# Editing a minibinder against peptide deformylase

The target is a peptide deformylase from the Parcubacteria group, a type of enzyme that removes the formyl group from the start of newly made proteins.

Target sequence: MEKVLKIIQEGGPVLRKKSEPVKDPKAPEIQKLVADMILTMKAANGIGLAAPQIGRSLRLFTVNIEGKIYVFINPEIKDISSEKVPFEEGCLSVQKTWGPVVRPKKLTIKALDENGKPVKIRAKGLLARVVQHEMDHLNGTLFIDKADKLYKVEENKS

Starting minibinder, 65 residues: NILLDSIELLMEALRQDMKNPENKAMYRRLEEIYEIVKKGKSTPKSEKEYRKILKEYARKLRRQF

This is the structural model for those sequences.
């Protein structure tokens, strides 16, 4: 019974709020929200999706990398590397816009999974990149706040 | 090496949709550049090719965070 949700676009006030902790990861409404978010992320061809992007100011995001689904509830980031990597980012909430963002190469993410169980991952590569992008959403930050330059994706590309 | 790290990240991003033949082609081109840079043999030509691939990817951005 998963449902594709509407993705809130830049200008939506929820995208600028600091999200609240999830009190019970196993509550039926949270379980439903997680399932809907995964479907929404997949339907939009997103690598990540944060709850504020679908109108819920909750500390929860999902990631899809090479078909592996991650669910991070009440995430915390630790042990951030001094090494940084520039990489081009886009966002489902900021249409037709991209730009390079310099971010730490590696970090540790601690969170609860969809079953309320602790997870701790030393993230690197694309996972580290996506986690930081999604974590920013939970703090009311968009990638356009951090990008060195912003470019438009040309619409007449066939 | 910052350039290697950026190339690795782009290769990983392209792997998310390798059914797309344009992504597959960009990935193979990046593999060659990666090996050149890894061996310390990067040239203005290989760097120019990397930037070209990056622009192609950006214009066709299919997966977003």
């Amino acid at each position: 019974m998963e449902k594709v949700l509407k993705i809130i676009q830049e200008g939506g006030p929820v995208l600028r709020k600091k999200s609240e902790p999830v009190k019970d990861p196993k509550a039926p409404e949270i379980q439903k929200l997680v399932a809907d978010m995964i479907l929404t992320m997949k339907a939009a061809n997103g690598i990540g999706l944060a709850a504020p992007q679908i109108g819920r100011s909750l500390r929860l995001f999902t990631v899809n990398i090479e078909g592996k689904i991650y669910v991070f509830i009440n995430p915390e980031i630790k042990d951030i590397s001094s090494e940084k990597v520039p990489f081009e980012e886009g966002c489902l909430s900021v249409q037709k816009t991209w730009g390079p963002v310099v971010r730490p190469k590696k970090l540790t993410i601690k969170a609860l999974d969809e079953n309320g169980k602790p997870v701790k991952i030393r993230a690197k590569g694309l996972l580290a990149r996506v986690v930081q992008h999604e974590m920013d959403h939970l703090n009311g930050t968009l990638f356009i706040d951090k990008a060195d330059k912003l470019y438009k994706v040309e619409e007449n590309k066939s | 090496n910052i350039l290697l790290d950026s190339i690795e990240l782009l290769m990983e991003a392209l792997r998310q949709d390798m059914k797309n033949p344009e992504n597959k082609a960009m990935y193979r081109r990046l593999e060659e550049i990666y090996e050149i840079v890894k061996k310390g043999k990067s040239t203005p030509k290989s760097e120019k090719e990397y930037r070209k691939i990056l622009k192609e990817y950006a214009r066709k951005l299919r997966r977003q965070f």

The site includes an exposed strand (target V85 to E88), the nearby target W98, and a pocket bordered by target I47, G90, L126, R129 and H133. Binder helix 1 runs from the strand toward target E66, helix 3 lies beside target E88 and W98, and the C-terminal tail enters the pocket.

All structures and changes in binding here are computed, not measured. Each mutant is made from the baseline, the best design so far, and compared with it.

## Helices 1 and 3

With Q16M and A58I, the predicted association with the target improves. In helix 1, M16 stays against target I65 and E66 but gives up the glutamine's hydrogen bond to the E66 backbone and its contact with target L126. In helix 3, A58 meets only target W98, whereas I58 also reaches target E88, Y151 and V153, and binder L61 gains contact with target W98 and V153. Fuller nonpolar packing may explain the gain, though neither edit is tested alone. Both enter the baseline.

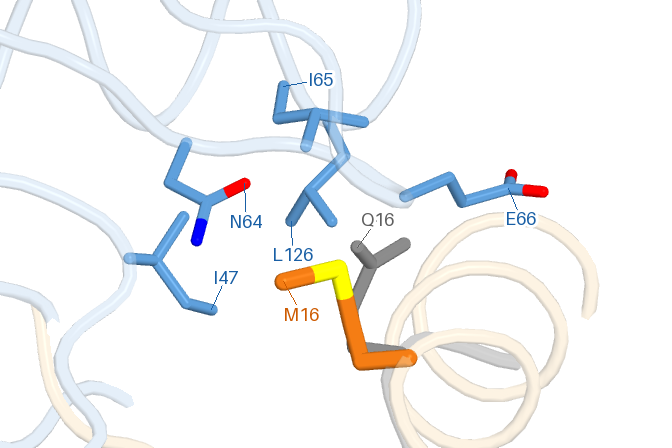
Q16M near target I65, E66 and L126, with the old side chain gray, the new one orange and target residues blue. Each close-up shows one of several predicted models, with close polar atoms joined by dashes; the discussion ignores those that don't recur across predictions.

One would expect the mutant with L9V, E12L, L54V and K60R to bind far more weakly than the baseline. It cannot be placed reliably on the target, so only the old contacts offer clues. Binder L9 rests on target V85, F87, G125 and L126, binder E12 hydrogen-bonds to the L126 backbone, and binder L54 meets target E88, while K60 has no stable partner. Shortening the leucines and removing the polar group could undermine both helices. The edits are dropped.

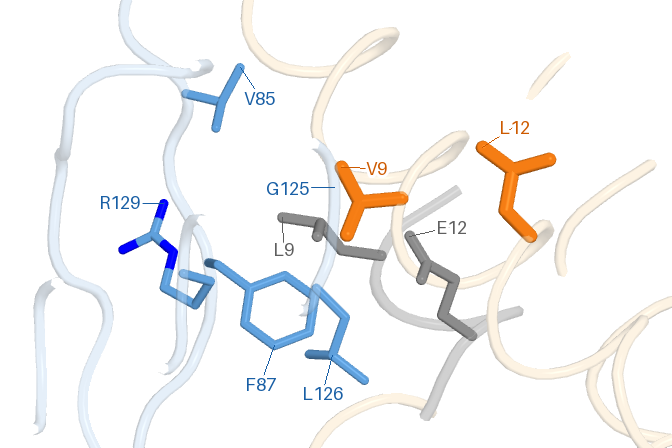
L9V and E12L beside target V85, F87, G125 and L126.

## The tail and the helices around it

By the model's reckoning, the F65A mutant is a weaker binder than the baseline. The binder's terminal ring sits among target I47, F87, E89, L126, R129, V130 and H133. Alanine keeps the backbone hydrogen bond with target G90 and adds one to target Q53, but nestles only against target G48 and H133. The lost nonpolar packing probably outweighs the new bond here, and F65 stays.

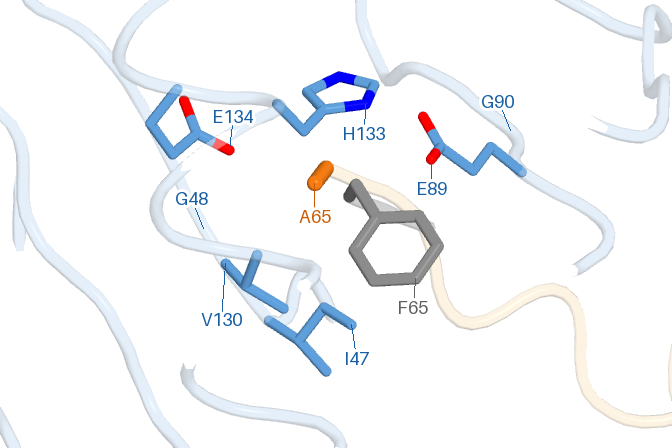
F65A among target I47, G48, G90, V130 and H133.

Predicted binding deteriorates sharply after I58K, R59K, L61I and F65R. The binder shifts, and R65 ends up outside the pocket, near the like charge of target K96. Binder K58 forms a salt bridge with target E88 but loses target W98, Y151 and V153. Binder I61 keeps only target W98, and position 59 loses its faint contacts. Trading hydrophobic side chains for charges is a plausible cause, and the baseline stands.

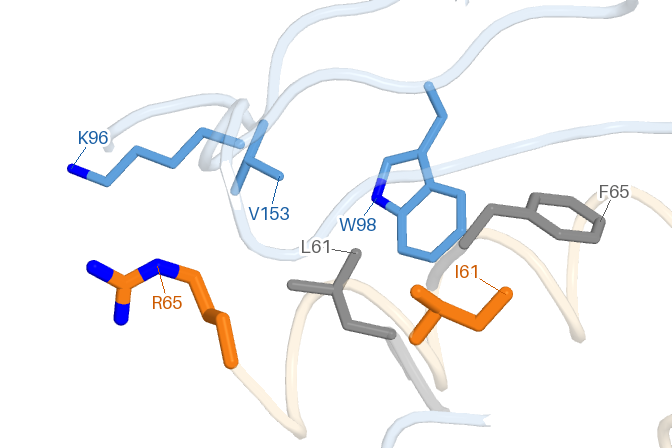
F65R and L61I with target K96, W98 and V153, the old binder laid onto the new pose.

With A13K and M16R, the modelled association seems to deteriorate greatly. No dependable bound arrangement emerges. In the baseline, A13 just grazes target L126, and M16 lies against target I65 and E66. Although the acidic E66 might seem a partner for arginine, the surroundings are largely nonpolar and may not accommodate long, charged side chains. Neither edit is kept.

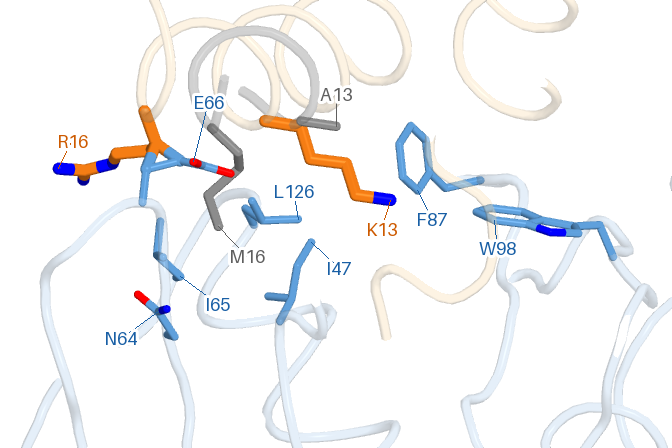
M16R and A13K near target I47, I65, E66, F87 and L126.

The F65H mutant is expected to bind much more weakly than the baseline. Histidine gives up the pocket contacts and the backbone bond with target G90, hydrogen-bonding instead to the backbone of target A44. Binder Q64 also loses its backbone bond with target I47. A polar ring apparently suits this pocket poorly and, unlike alanine, dislodges the tail. The edit is discarded.

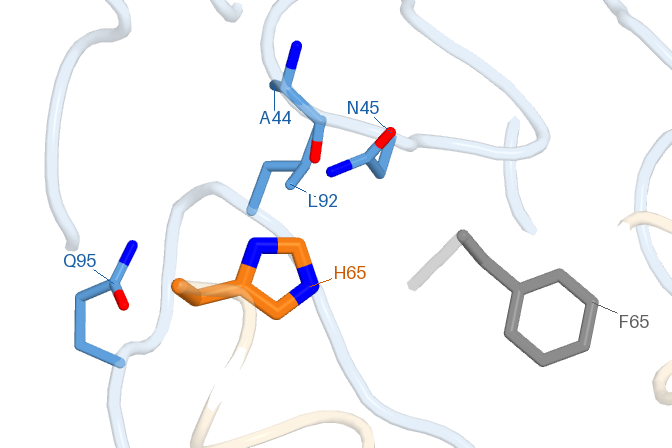
F65H with target A44, N45, L92 and Q95, the old binder laid onto the new pose.

The model rates the mutant with S6F, I58D, R59M and F65Y a far weaker binder than the baseline. Y65 stays in the pocket and bonds to the backbone of target E88, but loses target I47, F87 and L126. Binder D58 brings a negative charge up to target E88 and no longer covers target W98. Binder F6 trades a hydrogen bond to target P86 for contact with target F87, and M59 hardly reaches the target. Repulsion at position 58 is a reasonable suspect, but the effects cannot be separated. Nothing carries forward.

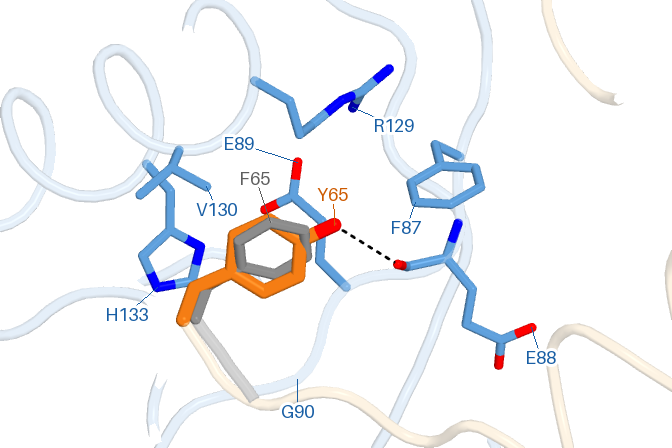
F65Y among target F87, E88, G90, R129 and H133.

## Helix 1 along the target strand

Computed binding falls steeply after L9K. The mutant has no trustworthy docked position. The original leucine covers target V85, F87, G125 and L126, a nonpolar patch where burying a charge would be costly. Because this edit comes alone, it is good evidence that the position favors a hydrophobic residue. L9 remains.

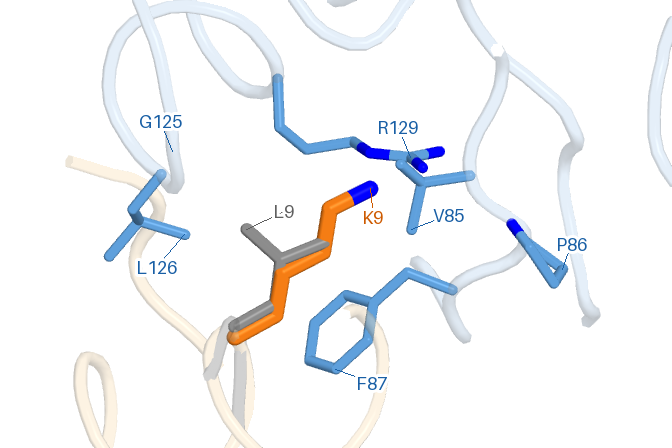
L9K near target V85, F87, G125 and L126, the mutant laid onto the baseline's pose.

With S6Q, the predicted association seems to improve. Serine and glutamine both hydrogen-bond to the backbone of target P86. Elsewhere the changes are mixed: binder M16 gains target N64, L9 loses target V85, and E12 leaves target G125 and nears the like charge of target E66. These contacts do not clearly explain the gain. Q6 joins the baseline.

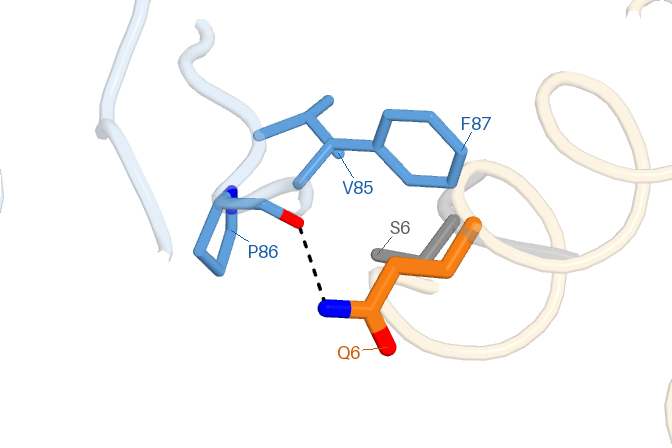
S6Q beside target V85, P86 and F87.

One would expect the mutant with Q6A and Q64E to bind about as tightly as the baseline. A6 loses the bond to target P86 and only skims the strand. In the tail, E64 retains its packing and its backbone bond with target I47, while swapping a hydrogen bond to the target C91 backbone for one to target W98. The edits may offset each other, or each may matter little. The baseline keeps both glutamines.

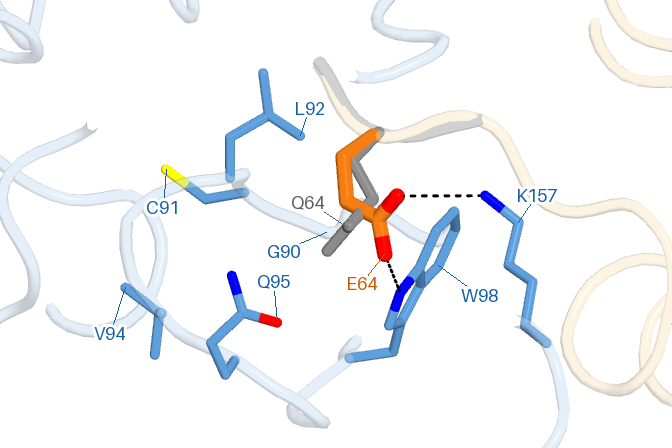
Q64E near target G90, C91, L92 and W98.

## The helix faces and the pocket

By the model's reckoning, E12D, A13E, Y50G and R63T together make a weaker binder. D12 preserves the bond to the target L126 backbone, but E13 sets a carboxylate against the nonpolar target F87 and L126. Binder T63 keeps target I47 and loses target N45. Binder Y50 only brushes target F87, yet a glycine in its place may loosen helix 3. Either that flexibility or the misplaced charge could account for the loss, and the edits are set aside.

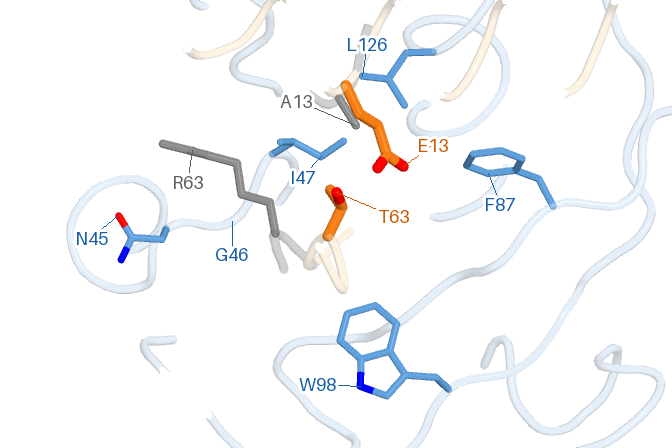
R63T and A13E with target N45, I47, F87 and L126.

Predicted binding deteriorates after D5L, L10I, L54V and I58V. L5 still touches target V85 and K105 but cannot form the aspartate's salt bridge with that lysine. I10 keeps the contact with target F87, V54 lets go of target E88, and V58 gains target F87 while losing target W98 and V153. The missing charge pair and the shorter reach of helix 3 may both contribute. The baseline is unchanged.

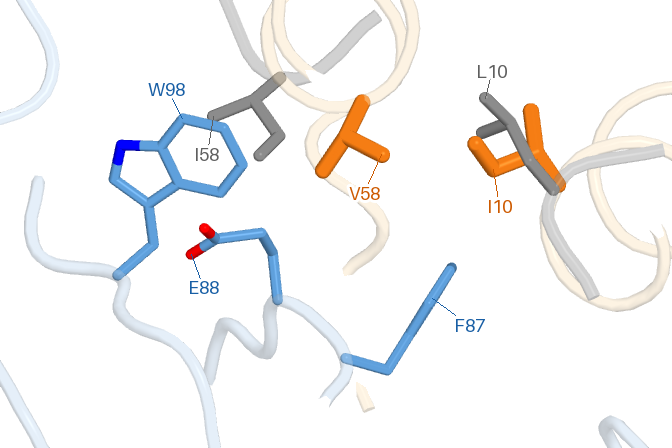
I58V and L10I near target F87, E88 and W98, the old binder laid onto the new pose.

With A13L, R62G, Q64K and F65A, the computed association improves. Where A13 scarcely meets the target, L13 presses against target I47, F87 and L126. Binder A65 gives up most of the ring's contacts, but its backbone now bonds with target L92 and H133 as well as G90. Binder K64 keeps the glutamine's packing and backbone bond with target I47, losing the bond to target C91, and position 62 stays marginal.

Recall that F65A alone is predicted to weaken an earlier baseline. One possible reason for the difference is that L13 covers nonpolar residues that the ring otherwise contacts. All four edits carry forward.

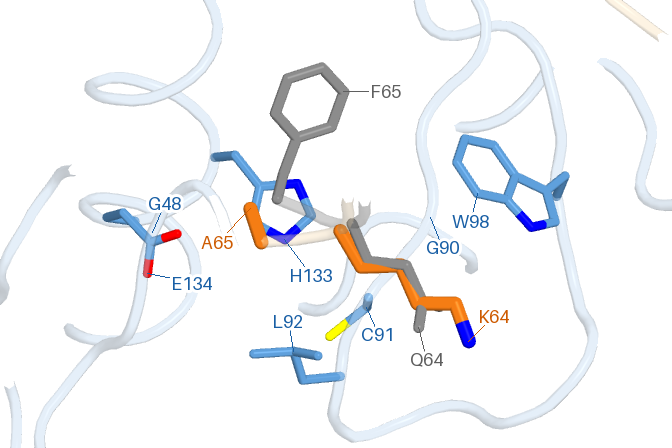
F65A and Q64K among target G48, G90, L92, W98 and H133.

The K19E mutant is expected to bind about as tightly as the baseline. Position 19 lies in the loop after helix 1, where neither side chain makes lasting contact with the target, which probably explains why reversing the charge matters so little. K19 is retained.

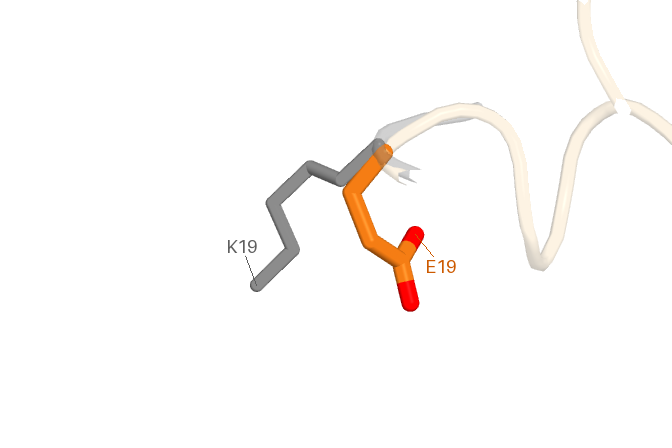
K19E, with no target residue close enough to be drawn.

The model judges the mutant with Q6S, L9E, L13E and K64I a much weaker binder than the baseline. It yields no convincing complex. Binder L9 and L13 both cover target F87 and L126, so the glutamates would put neighbouring negative charges on a nonpolar surface. That reading agrees with L9K, though replacing Q6 on the target strand and K64 beside target G90 to L92 may add to the loss. The edits are dropped.

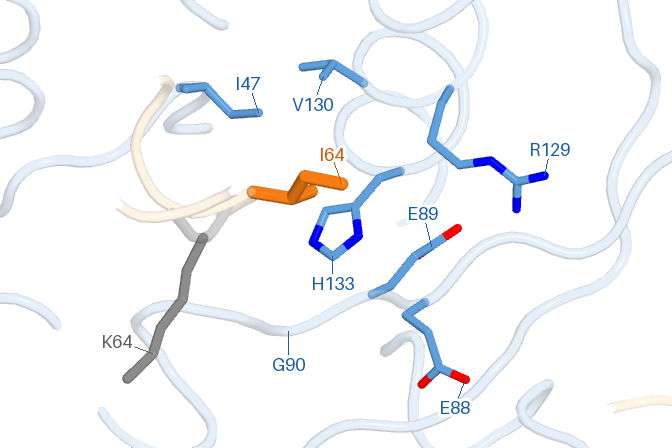
K64I with target I47, E89, G90 and H133.

Modelled binding remains comparable after A65F. The restored ring contacts target F87, E89, L126, R129, V130 and H133. Its backbone keeps the bond with target G90 and gains one with target G48, but loses those with target L92 and H133. Packing and hydrogen bonding appear to balance in this background, which suggests that the earlier gain comes from somewhere among A13L, R62G and Q64K. The baseline keeps A65.

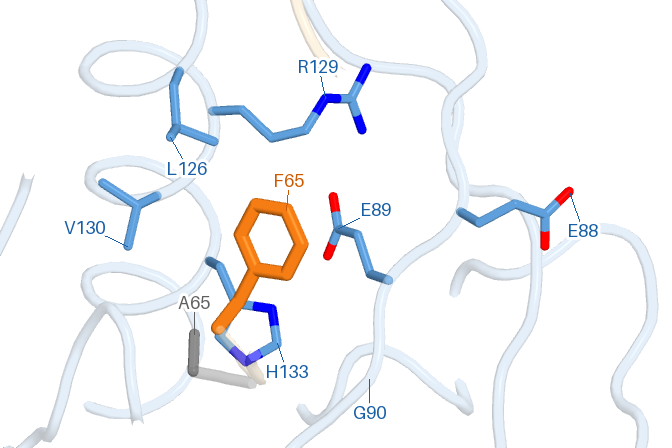
A65F among target E89, G90, L126, R129, V130 and H133.

## The rim and the scaffold

With Q6Y, the predicted association seems to deteriorate. Tyrosine lies against target V85 and P86 but lacks the glutamine's hydrogen bond to the P86 backbone, and both position 6 and binder L10 lose touch with target F87. The bulky ring seems not to repay those losses, so Q6 stays.

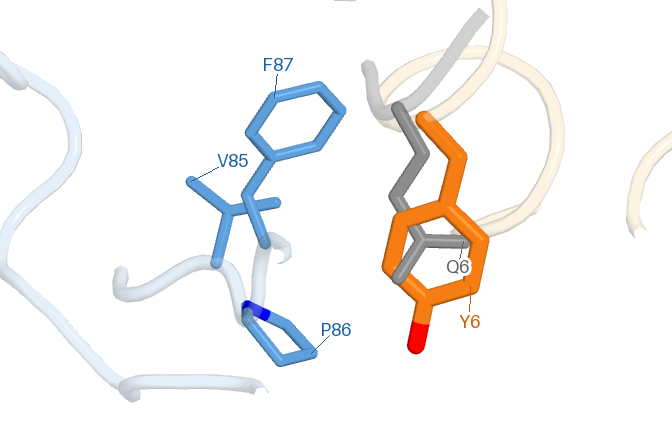
Q6Y beside target V85, P86 and F87.

One would expect the V37I mutant to bind about as well as the baseline. This conservative edit lies in helix 2, and neither residue engages the target in any sustained way. It is not adopted.

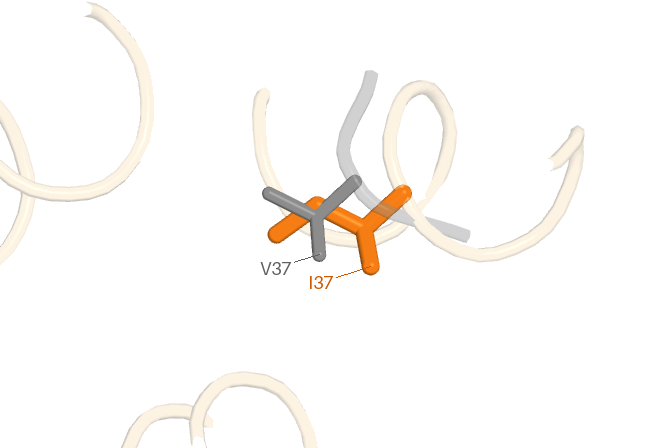
V37I, with no target residue near enough to appear.

By the model's reckoning, the L61F mutant is about as good a binder as the baseline. Although L61 in helix 3 touches target W98 and V153 in an earlier design, it has no persistent contact in this one, and the larger phenylalanine adds none. L61 remains.

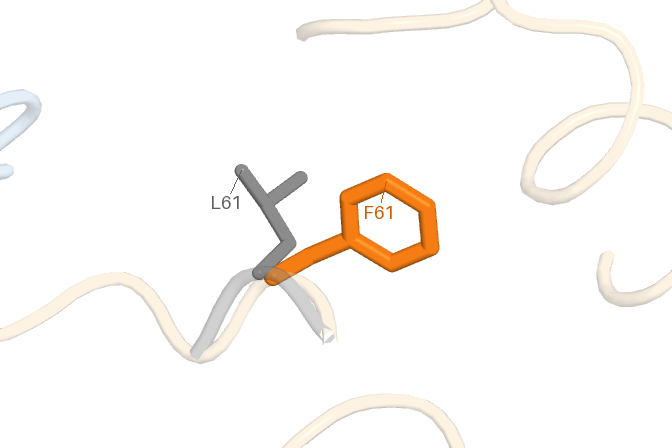
L61F, with no target residue within drawing range.

## The interface as a whole

The best design carries S6Q, A13L, Q16M, A58I, R62G, Q64K and F65A. It is predicted to bind far better than the starting design, with a confidently modelled interface.

Final sequence: NILLDQIELLMELLRMDMKNPENKAMYRRLEEIYEIVKKGKSTPKSEKEYRKILKEYIRKLGRKA

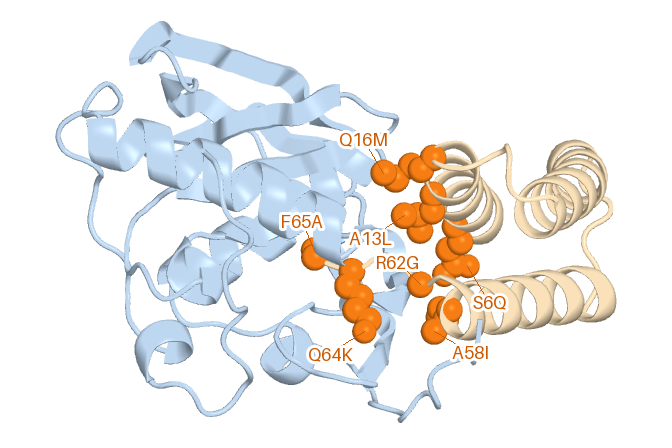
The final complex, with the target pale blue, the binder pale orange and side chains that differ from the start as orange spheres.

The predictions favor a hydrophobic face on binder helix 1, with L9, L10 and L13 around target F87, and M16 against target I47 and I65. Polar residues border that face: D5 pairs with target K105, R15 pairs with target E66, and Q6 and E12 bond to the backbones of target P86 and L126. On helix 3, the favored designs have a nonpolar side chain at position 58 large enough to reach target W98 and V153, as isoleucine does.

In the tail, the predictions favor backbone hydrogen bonds from binder positions 64 and 65 to target I47 and G90. Position 64 appears to tolerate glutamine, glutamate or lysine. Position 65 suits phenylalanine, and alanine does equally well in the background containing L13, G62 and K64. The edits tried alone at binder positions 19, 37 and 61 make little difference.

The clearest things to avoid are lysine at binder position 9, histidine at 65 and tyrosine at 6. Charges at 13, 16, 58 and 65 also accompany weaker predicted binding, though that evidence comes only from combined edits.